Designing a minibinder against the nicotinamide riboside transporter PnuC

The target is PnuC from Flavobacteriia: MRWVELFSALFNLAYVLGIIRLKRWAWFAGGIGCLLAVWLFWDQGLYLEALLNVAYTAMAGYGWMHWGQPRAQRPLFSLDVWAKFGWVAGGCLVAWPLGWLFHAYTPNPNPFLDAGIFTFSLVATYGQAQRCMDNWWAWMAINTAMVALCLLRDMPIYAVYSALMAGLSWKGWMNWKNEDLAQADT

The starting binder has 64 residues: SEELRKAVIDAAIDAVKAIIIDIFSDDDEPTEDLAFSKMARLFVLMVKLFKAEKEEEEEEEEHN

Co-folded model of the target and the binder:
Amino acid sequence: MRWVELFSALFNLAYVLGIIRLKRWAWFAGGIGCLLAVWLFWDQGLYLEALLNVAYTAMAGYGWMHWGQPRAQRPLFSLDVWAKFGWVAGGCLVAWPLGWLFHAYTPNPNPFLDAGIFTFSLVATYGQAQRCMDNWWAWMAINTAMVALCLLRDMPIYAVYSALMAGLSWKGWMNWKNEDLAQADT
Amino acid sequence: SEELRKAVIDAAIDAVKAIIIDIFSDDDEPTEDLAFSKMARLFVLMVKLFKAEKEEEEEEEEHN
Repeated sequence: MRWVELFSALFNLAYVLGIIRLKRWAWFAGGIGCLLAVWLFWDQGLYLEALLNVAYTAMAGYGWMHWGQPRAQRPLFSLDVWAKFGWVAGGCLVAWPLGWLFHAYTPNPNPFLDAGIFTFSLVATYGQAQRCMDNWWAWMAINTAMVALCLLRDMPIYAVYSALMAGLSWKGWMNWKNEDLAQADT
Repeated sequence: SEELRKAVIDAAIDAVKAIIIDIFSDDDEPTEDLAFSKMARLFVLMVKLFKAEKEEEEEEEEHN
């Protein structure tokens, strides 16, 4: 299992770097990482977490297909303030029943926090697949929450990793914004 | 096994090299295709390693 954990983390890092650079192969790397997570959770008897990672794998397939379309059909864009509030409210509505599922079916000490992180990670990943630049702000918030969670659980190495991911989220925003401006010149 | 672990490590190094080259290359489809190919090979080898390590654990349990 140690090899699967290591490679899952490596594929996730490759995914983030590829998404920052708008590379289609990033979805393949992320899909592999999620498939490895399904196997890890299934072998540990964490079937709810395994099924949720199947959803992430399906999202990777969608991202792969969408990013393979002609450039005119997949432009970068941003949401207005009201659309952002709609997505946040919708995410909260989904996260609430998922938190009850985590409470009922897992030994999770913080089921609603983990459900929120999972739900908004899925929303942010969908935003990445749709090429919505605001996904990076969601990831900055998610990764900051992960730093706090890891410090509360006395996991400083994972807190450092989450802080690195928050920094990469800022770089993702900057790179996508620059690409959006460059595409406006054509 | 030790041979499979070495093959996985070599495939991972190849994938990392291909990814780095593609990230620093501008819109070059050959480098992007290579990065994809190296990751796919790494994935196949990782699955084989995982299955081989599971089988070794089961054999050790039966022996003990």

The site is a largely helical, nonpolar surface running from the target's Trp3 and Phe7, past Phe11, to Trp25 and Phe28, with positively charged Arg21 and Lys23 nearby. Two binder helices lie against it. All structures and outcomes here are computed, with binding judged from modelled interfaces rather than measured. Changed residues always belong to the binder and the partners they touch to the target. The baseline is the best design so far, initially the starting binder.

Binder Glu32 rests against the target's Trp25, so what does changing Glu32 to Gln do? Computed binding holds about level, and the baseline stays. Gln32 only grazes Lys23 and Trp25, and the lost charge seems to matter little.

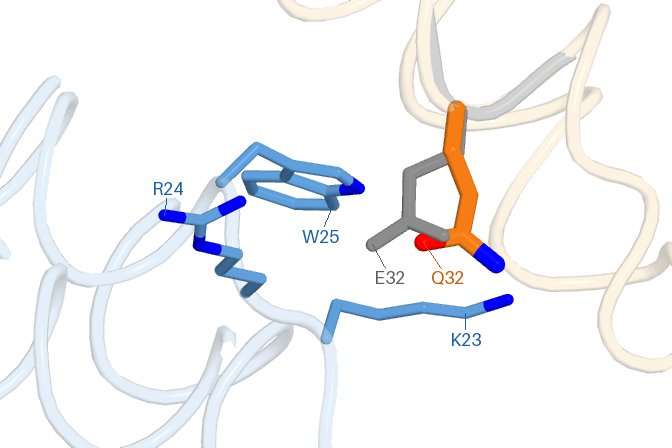
Glu32 to Gln is shown near target Lys23, Arg24 and Trp25, with the old side chain gray, the new one orange and target residues blue. In every panel, a dashed line is a polar contact in that particular model; the description keeps to bonds found in a majority of the models.

What if Glu32 to Gln comes with Phe50 to Asp, replacing a ring that touches Met1 and Val4? Computed binding goes down, and the variant cannot be placed reliably. Since Gln32 alone was neutral, the likely cause is putting a charge against nonpolar partners at position 50.

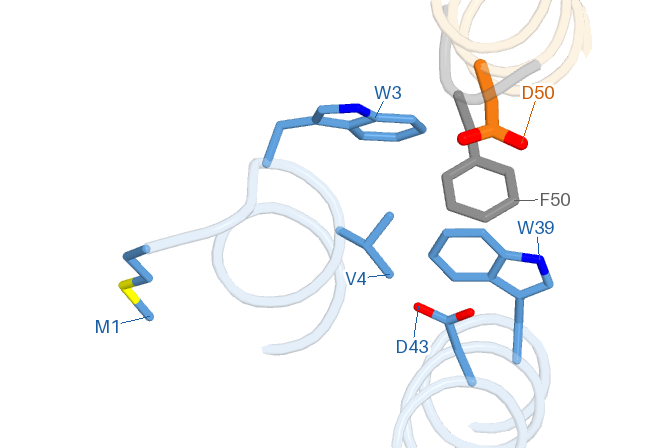
Phe50 to Asp is shown with target Met1, Trp3, Val4, Trp39 and Asp43.

Glu53 hydrogen-bonds to the target's Trp3, so how does Glu53 to Val fare? Computed binding goes down, and the binder's position becomes uncertain. Valine's side chain cannot form that bond, which may explain the drop.

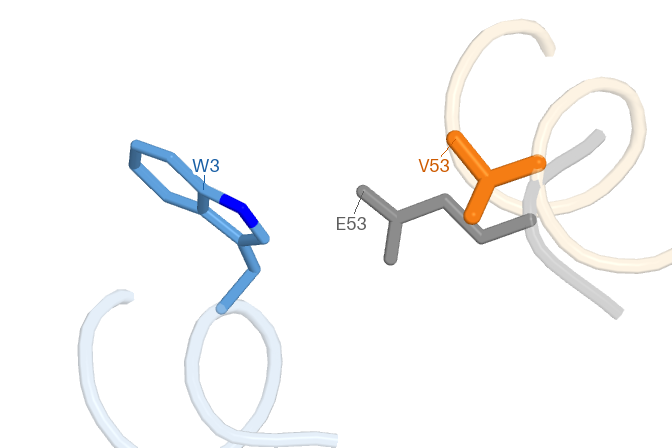
Glu53 to Val is shown beside target Trp3.

What follows from Lys54 to Glu, at a position with no lasting hold on the target? Computed binding is essentially unchanged, and the baseline stands. The modelled placement is unreliable, however, so this is weak evidence that the charge is unimportant.

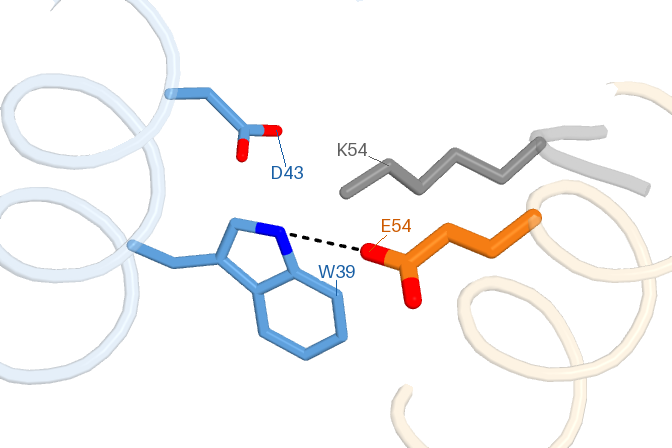
Lys54 to Glu is shown with target Trp39 and Asp43.

Met39 sits among the target's Phe11, Trp25, Phe28 and Ala29, and Ala40 touches Phe28. What happens with Met39 to Leu and Ala40 to Gln? Computed binding goes up, making this the baseline. Both keep their partners, while binder Ala35, Phe43 and Met46 gain contact with Trp25, Phe28 and Trp3, respectively. The second helix may seat better, though neither change can be credited alone.

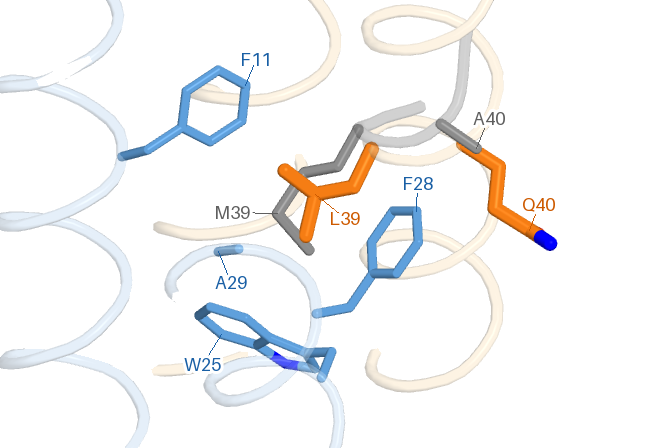
Met39 to Leu and Ala40 to Gln are shown with target Phe11, Trp25, Phe28 and Ala29.

How does a variant with Ile23 to Thr, Ser25 to Thr, Glu32 to Ser and Leu39 to Asp compare? Ile23 touches Leu17, Trp25 and, through a backbone hydrogen bond, Arg21; Ser25 grazes Arg21 and Lys23; Glu32 meets Trp25 and Arg24's backbone; Leu39 occupies the aromatic patch. Computed binding goes down sharply, with no dependable placement. Burying aspartate among rings is a plausible cause, but it is not isolated.

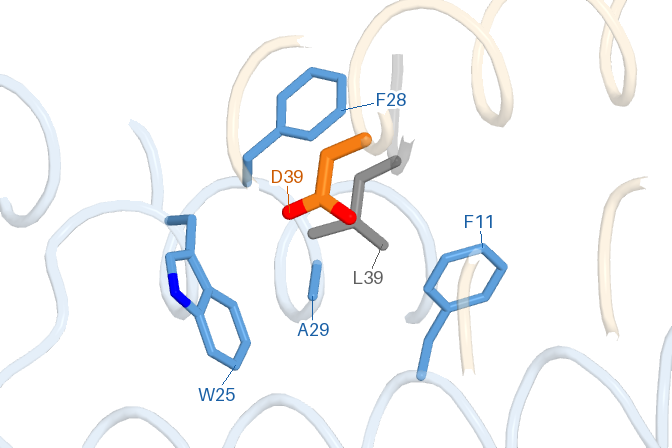
Leu39 to Asp, laid onto the earlier pose, is shown with target Phe11, Trp25, Phe28 and Ala29.

Glu53 now touches Met1 as well as hydrogen-bonding to Trp3, so what does Glu53 to Val do here? Again computed binding goes down. Val53 keeps no lasting contact, and binder Val8 and Ala12 lose Phe7, suggesting that this end of the interface loosens.

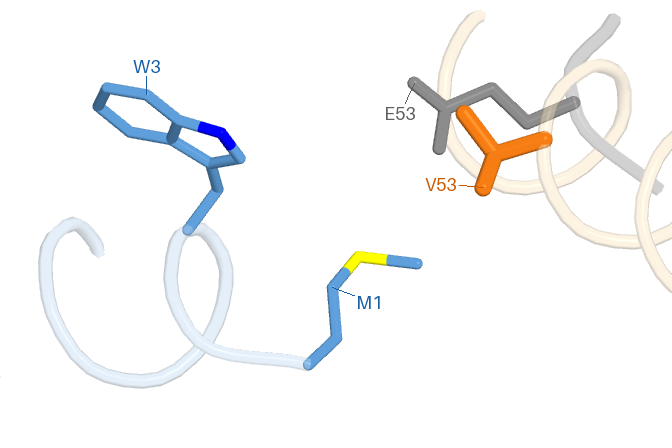
Glu53 to Val is shown with target Met1 and Trp3.

What about Ile23 to Val, Glu32 to Ser, Ala35 to Glu and Leu49 to Phe together? Ile23 and Glu32 have the partners just described, Ala35 touches Trp25, and Leu49 touches Trp3. Computed binding goes up, and the variant becomes the baseline.

The binder shifts. Val23 meets Leu17, Arg21 and Lys171, Ser32 hydrogen-bonds to Lys23, and Phe49 spans Trp3 and Phe7. Glu35 forms a salt bridge with Lys23 and a hydrogen bond with Trp25. Pairing the lysine and widening the aromatic contact could both contribute.

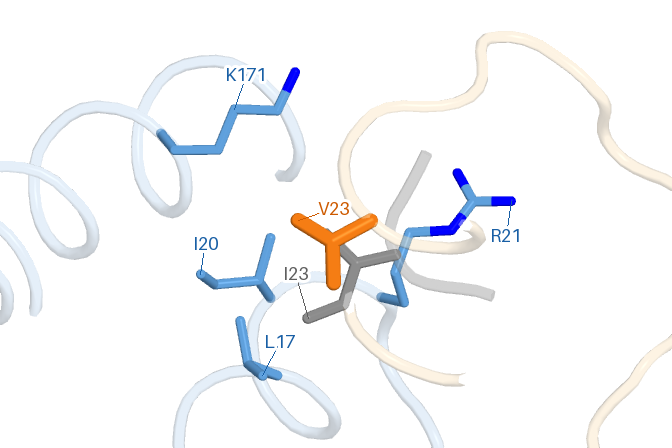
Ile23 to Val is shown with target Leu17, Ile20, Arg21 and Lys171, the old binder laid onto the new pose.

Ser25, in the binder's loop, only brushes the target's Arg21, so does Ser25 to Gly matter? Computed binding goes up, and Gly25 joins the baseline. It has no lasting partner, and binder Thr31 loses a hydrogen bond to Lys23, so contacts do not explain the gain. Glycine may ease the turn between helices.

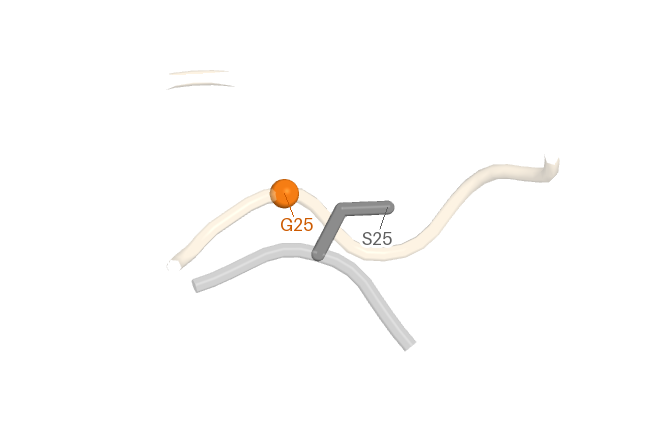
Ser25 to Gly is shown with no target residue close enough to draw.

Phe50 now nestles among the target's Trp3, Val4, Phe7 and Trp39. What is the effect of Phe50 to Tyr? Computed binding goes down steeply. Tyr50 loses steady contact with those partners, and binder Met46 loses Phe11. As with aspartate, a polar group appears unwelcome here.

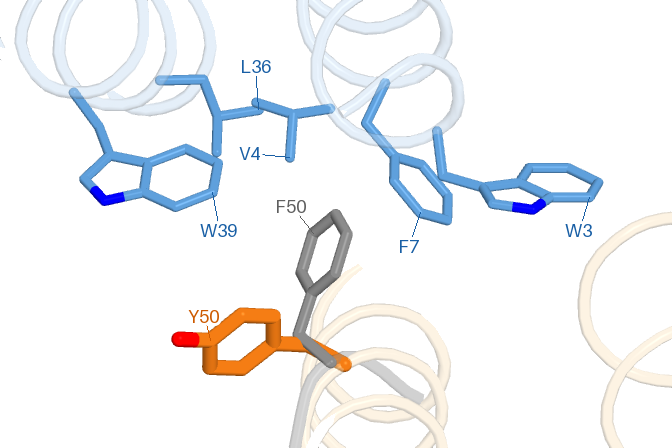
Phe50 to Tyr is shown with target Trp3, Val4, Phe7, Leu36 and Trp39.

Glu35 bonds to Lys23 and Trp25, while Leu39 touches Trp25 and Phe28. What comes of Glu35 to Asp with Leu39 to Phe? Computed binding goes down a long way, and no trustworthy arrangement emerges. Aspartate may fall short of its partners, phenylalanine may crowd the rings, or both.

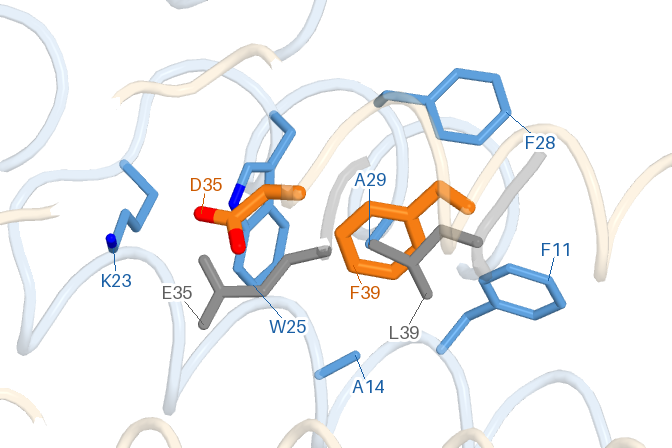
Leu39 to Phe and Glu35 to Asp, laid onto the earlier pose, are shown with target Phe11, Ala14, Lys23, Trp25, Phe28 and Ala29.

Val23 touches Leu17, Arg21 and Lys171, and Leu39 touches Trp25 and Phe28. How do Val23 to Ile and Leu39 to Met, both starting residues, fare now? Computed binding goes down markedly. Met39 adds Phe11 and Ala14, but binder Ile23 and Phe24 lose Lys171, and Val16 loses Leu10. The old side chains may not suit the shifted arrangement, though their effects cannot be separated.

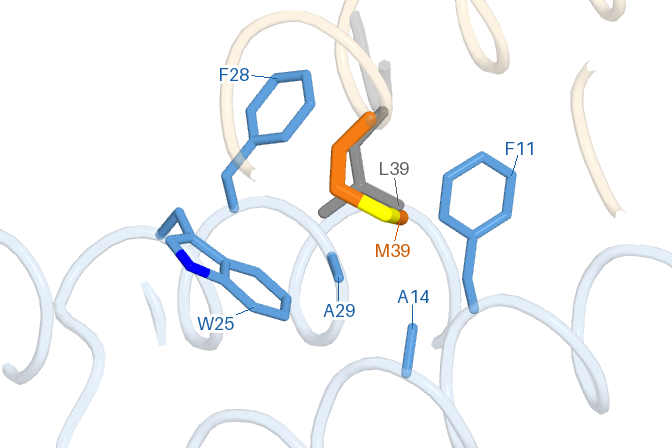
Leu39 to Met is shown with target Phe11, Ala14, Trp25, Phe28 and Ala29.

What does Glu35 to Ala do by itself, given Glu35's bonds to Lys23 and Trp25? Computed binding goes down. Ala35 still touches Trp25 but makes neither bond. Binder Asp22 moves toward those partners and loses its salt bridge with Arg21, while Val16 and Ile19 lose Leu10 and Leu17. Glu35 thus seems to help position the first helix too.

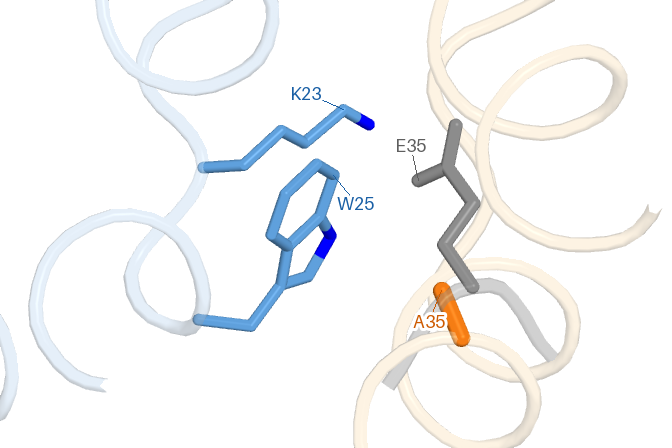
Glu35 to Ala is shown with target Lys23 and Trp25.

What if Glu35 to Ala is joined by Arg5 to Glu, Phe49 to Leu and Glu53 to Leu? Arg5 touches Trp3, Phe49 touches Trp3 and Phe7, and Glu53 now only skims Trp3. Computed binding goes down. Glu5, Leu49 and Leu53 all touch Trp3, but the first helix loses the same contacts as with Ala35 alone, so that change may account for the drop.

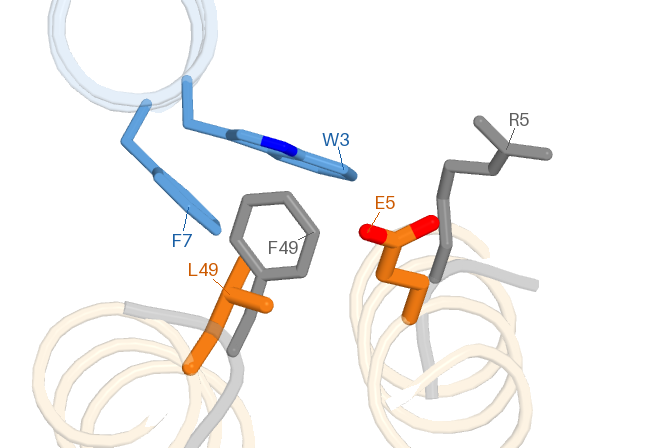
Phe49 to Leu and Arg5 to Glu are shown with target Trp3 and Phe7.

Met46 lies between the target's Phe7, Phe11 and Leu36, so how does Met46 to Ala compare? Computed binding goes down heavily, and the binder finds no reliable position. A methyl group probably cannot fill the space that methionine's long side chain occupies.

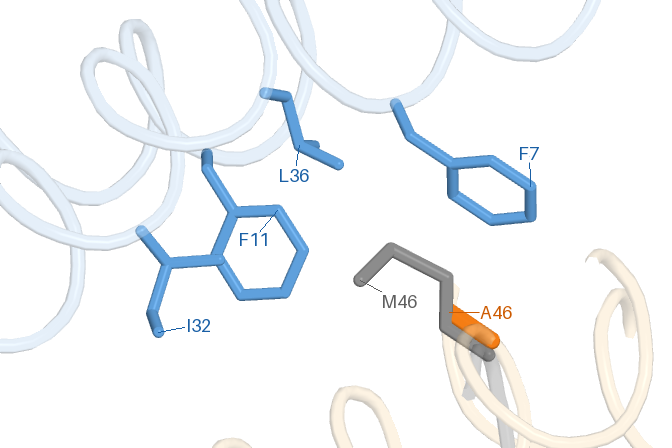
Met46 to Ala is shown with target Phe7, Phe11, Ile32 and Leu36.

What does Arg5 to Glu do alone, at its contact with Trp3? Computed binding goes up, and Glu5 enters the baseline. It still touches Trp3, and binder Ile9 now does too. The shorter side chain may let the helix settle closer, a benefit apparently masked in the earlier combination.

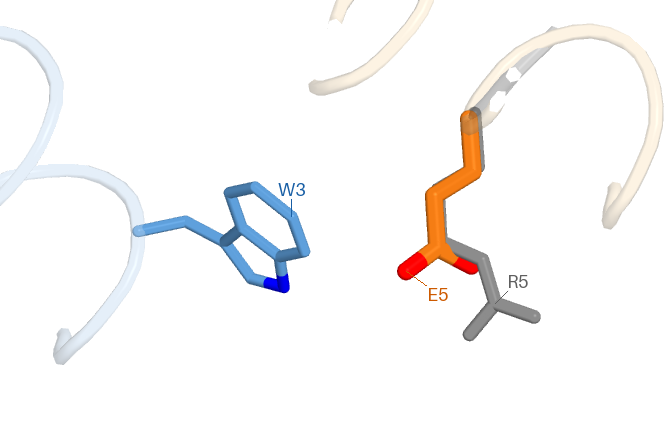
Arg5 to Glu is shown beside target Trp3.

With Glu5 in place and Glu35 still bonded to Lys23 and Trp25, what does Glu35 to Ala do? Computed binding goes down, this time by a wide margin. Both bonds vanish, and the first helix again loses contacts with Leu10, Leu17 and Arg21, supporting an anchoring role for Glu35.

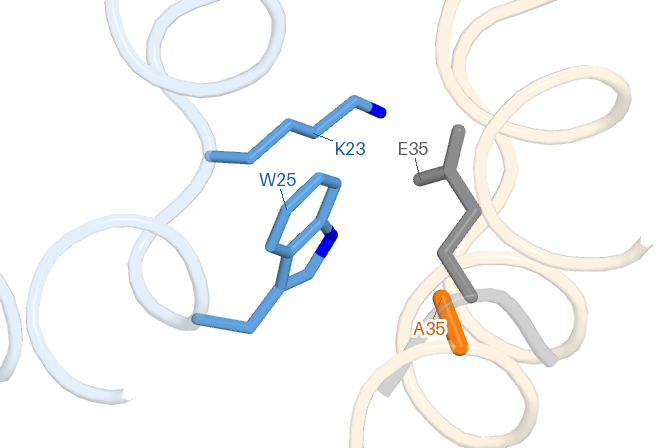
Glu35 to Ala is shown with target Lys23 and Trp25.

The best design carries Glu5, Val23, Gly25, Ser32, Glu35, Leu39, Gln40 and Phe49, and its confidently modelled interface has far better computed binding than the start: SEELEKAVIDAAIDAVKAIIIDVFGDDDEPTSDLEFSKLQRLFVLMVKFFKAEKEEEEEEEEHN

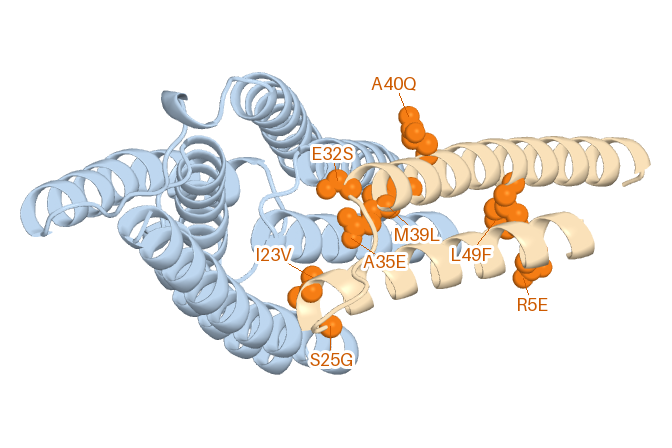
The final complex shows the target in pale blue and the binder in pale orange, with side chains that differ from the start as orange spheres.

For this target, the predictions favor a nonpolar binder face with acidic residues at its edge. Phe50 and a long nonpolar side chain at 46 carry the end near the target's Trp3, Phe7 and Phe11, joined by Phe49. Binder Phe36, Leu39 and Phe43 cover the target's Trp25 and Phe28, and Val23 meets Leu17, although Val23, Leu39 and Phe49 were only tested in combinations. Glu35 pairs with the target's Lys23 and Trp25, and binder Asp22 with Arg21 and Lys23. Glycine in the loop at 25 and glutamate at 5 also raise computed binding.

The predictions disfavor polar groups at 50, alanine at 46 or in place of Glu35, and valine at 53. Less certainly, they also argue against aspartate, phenylalanine or a return to methionine at 39.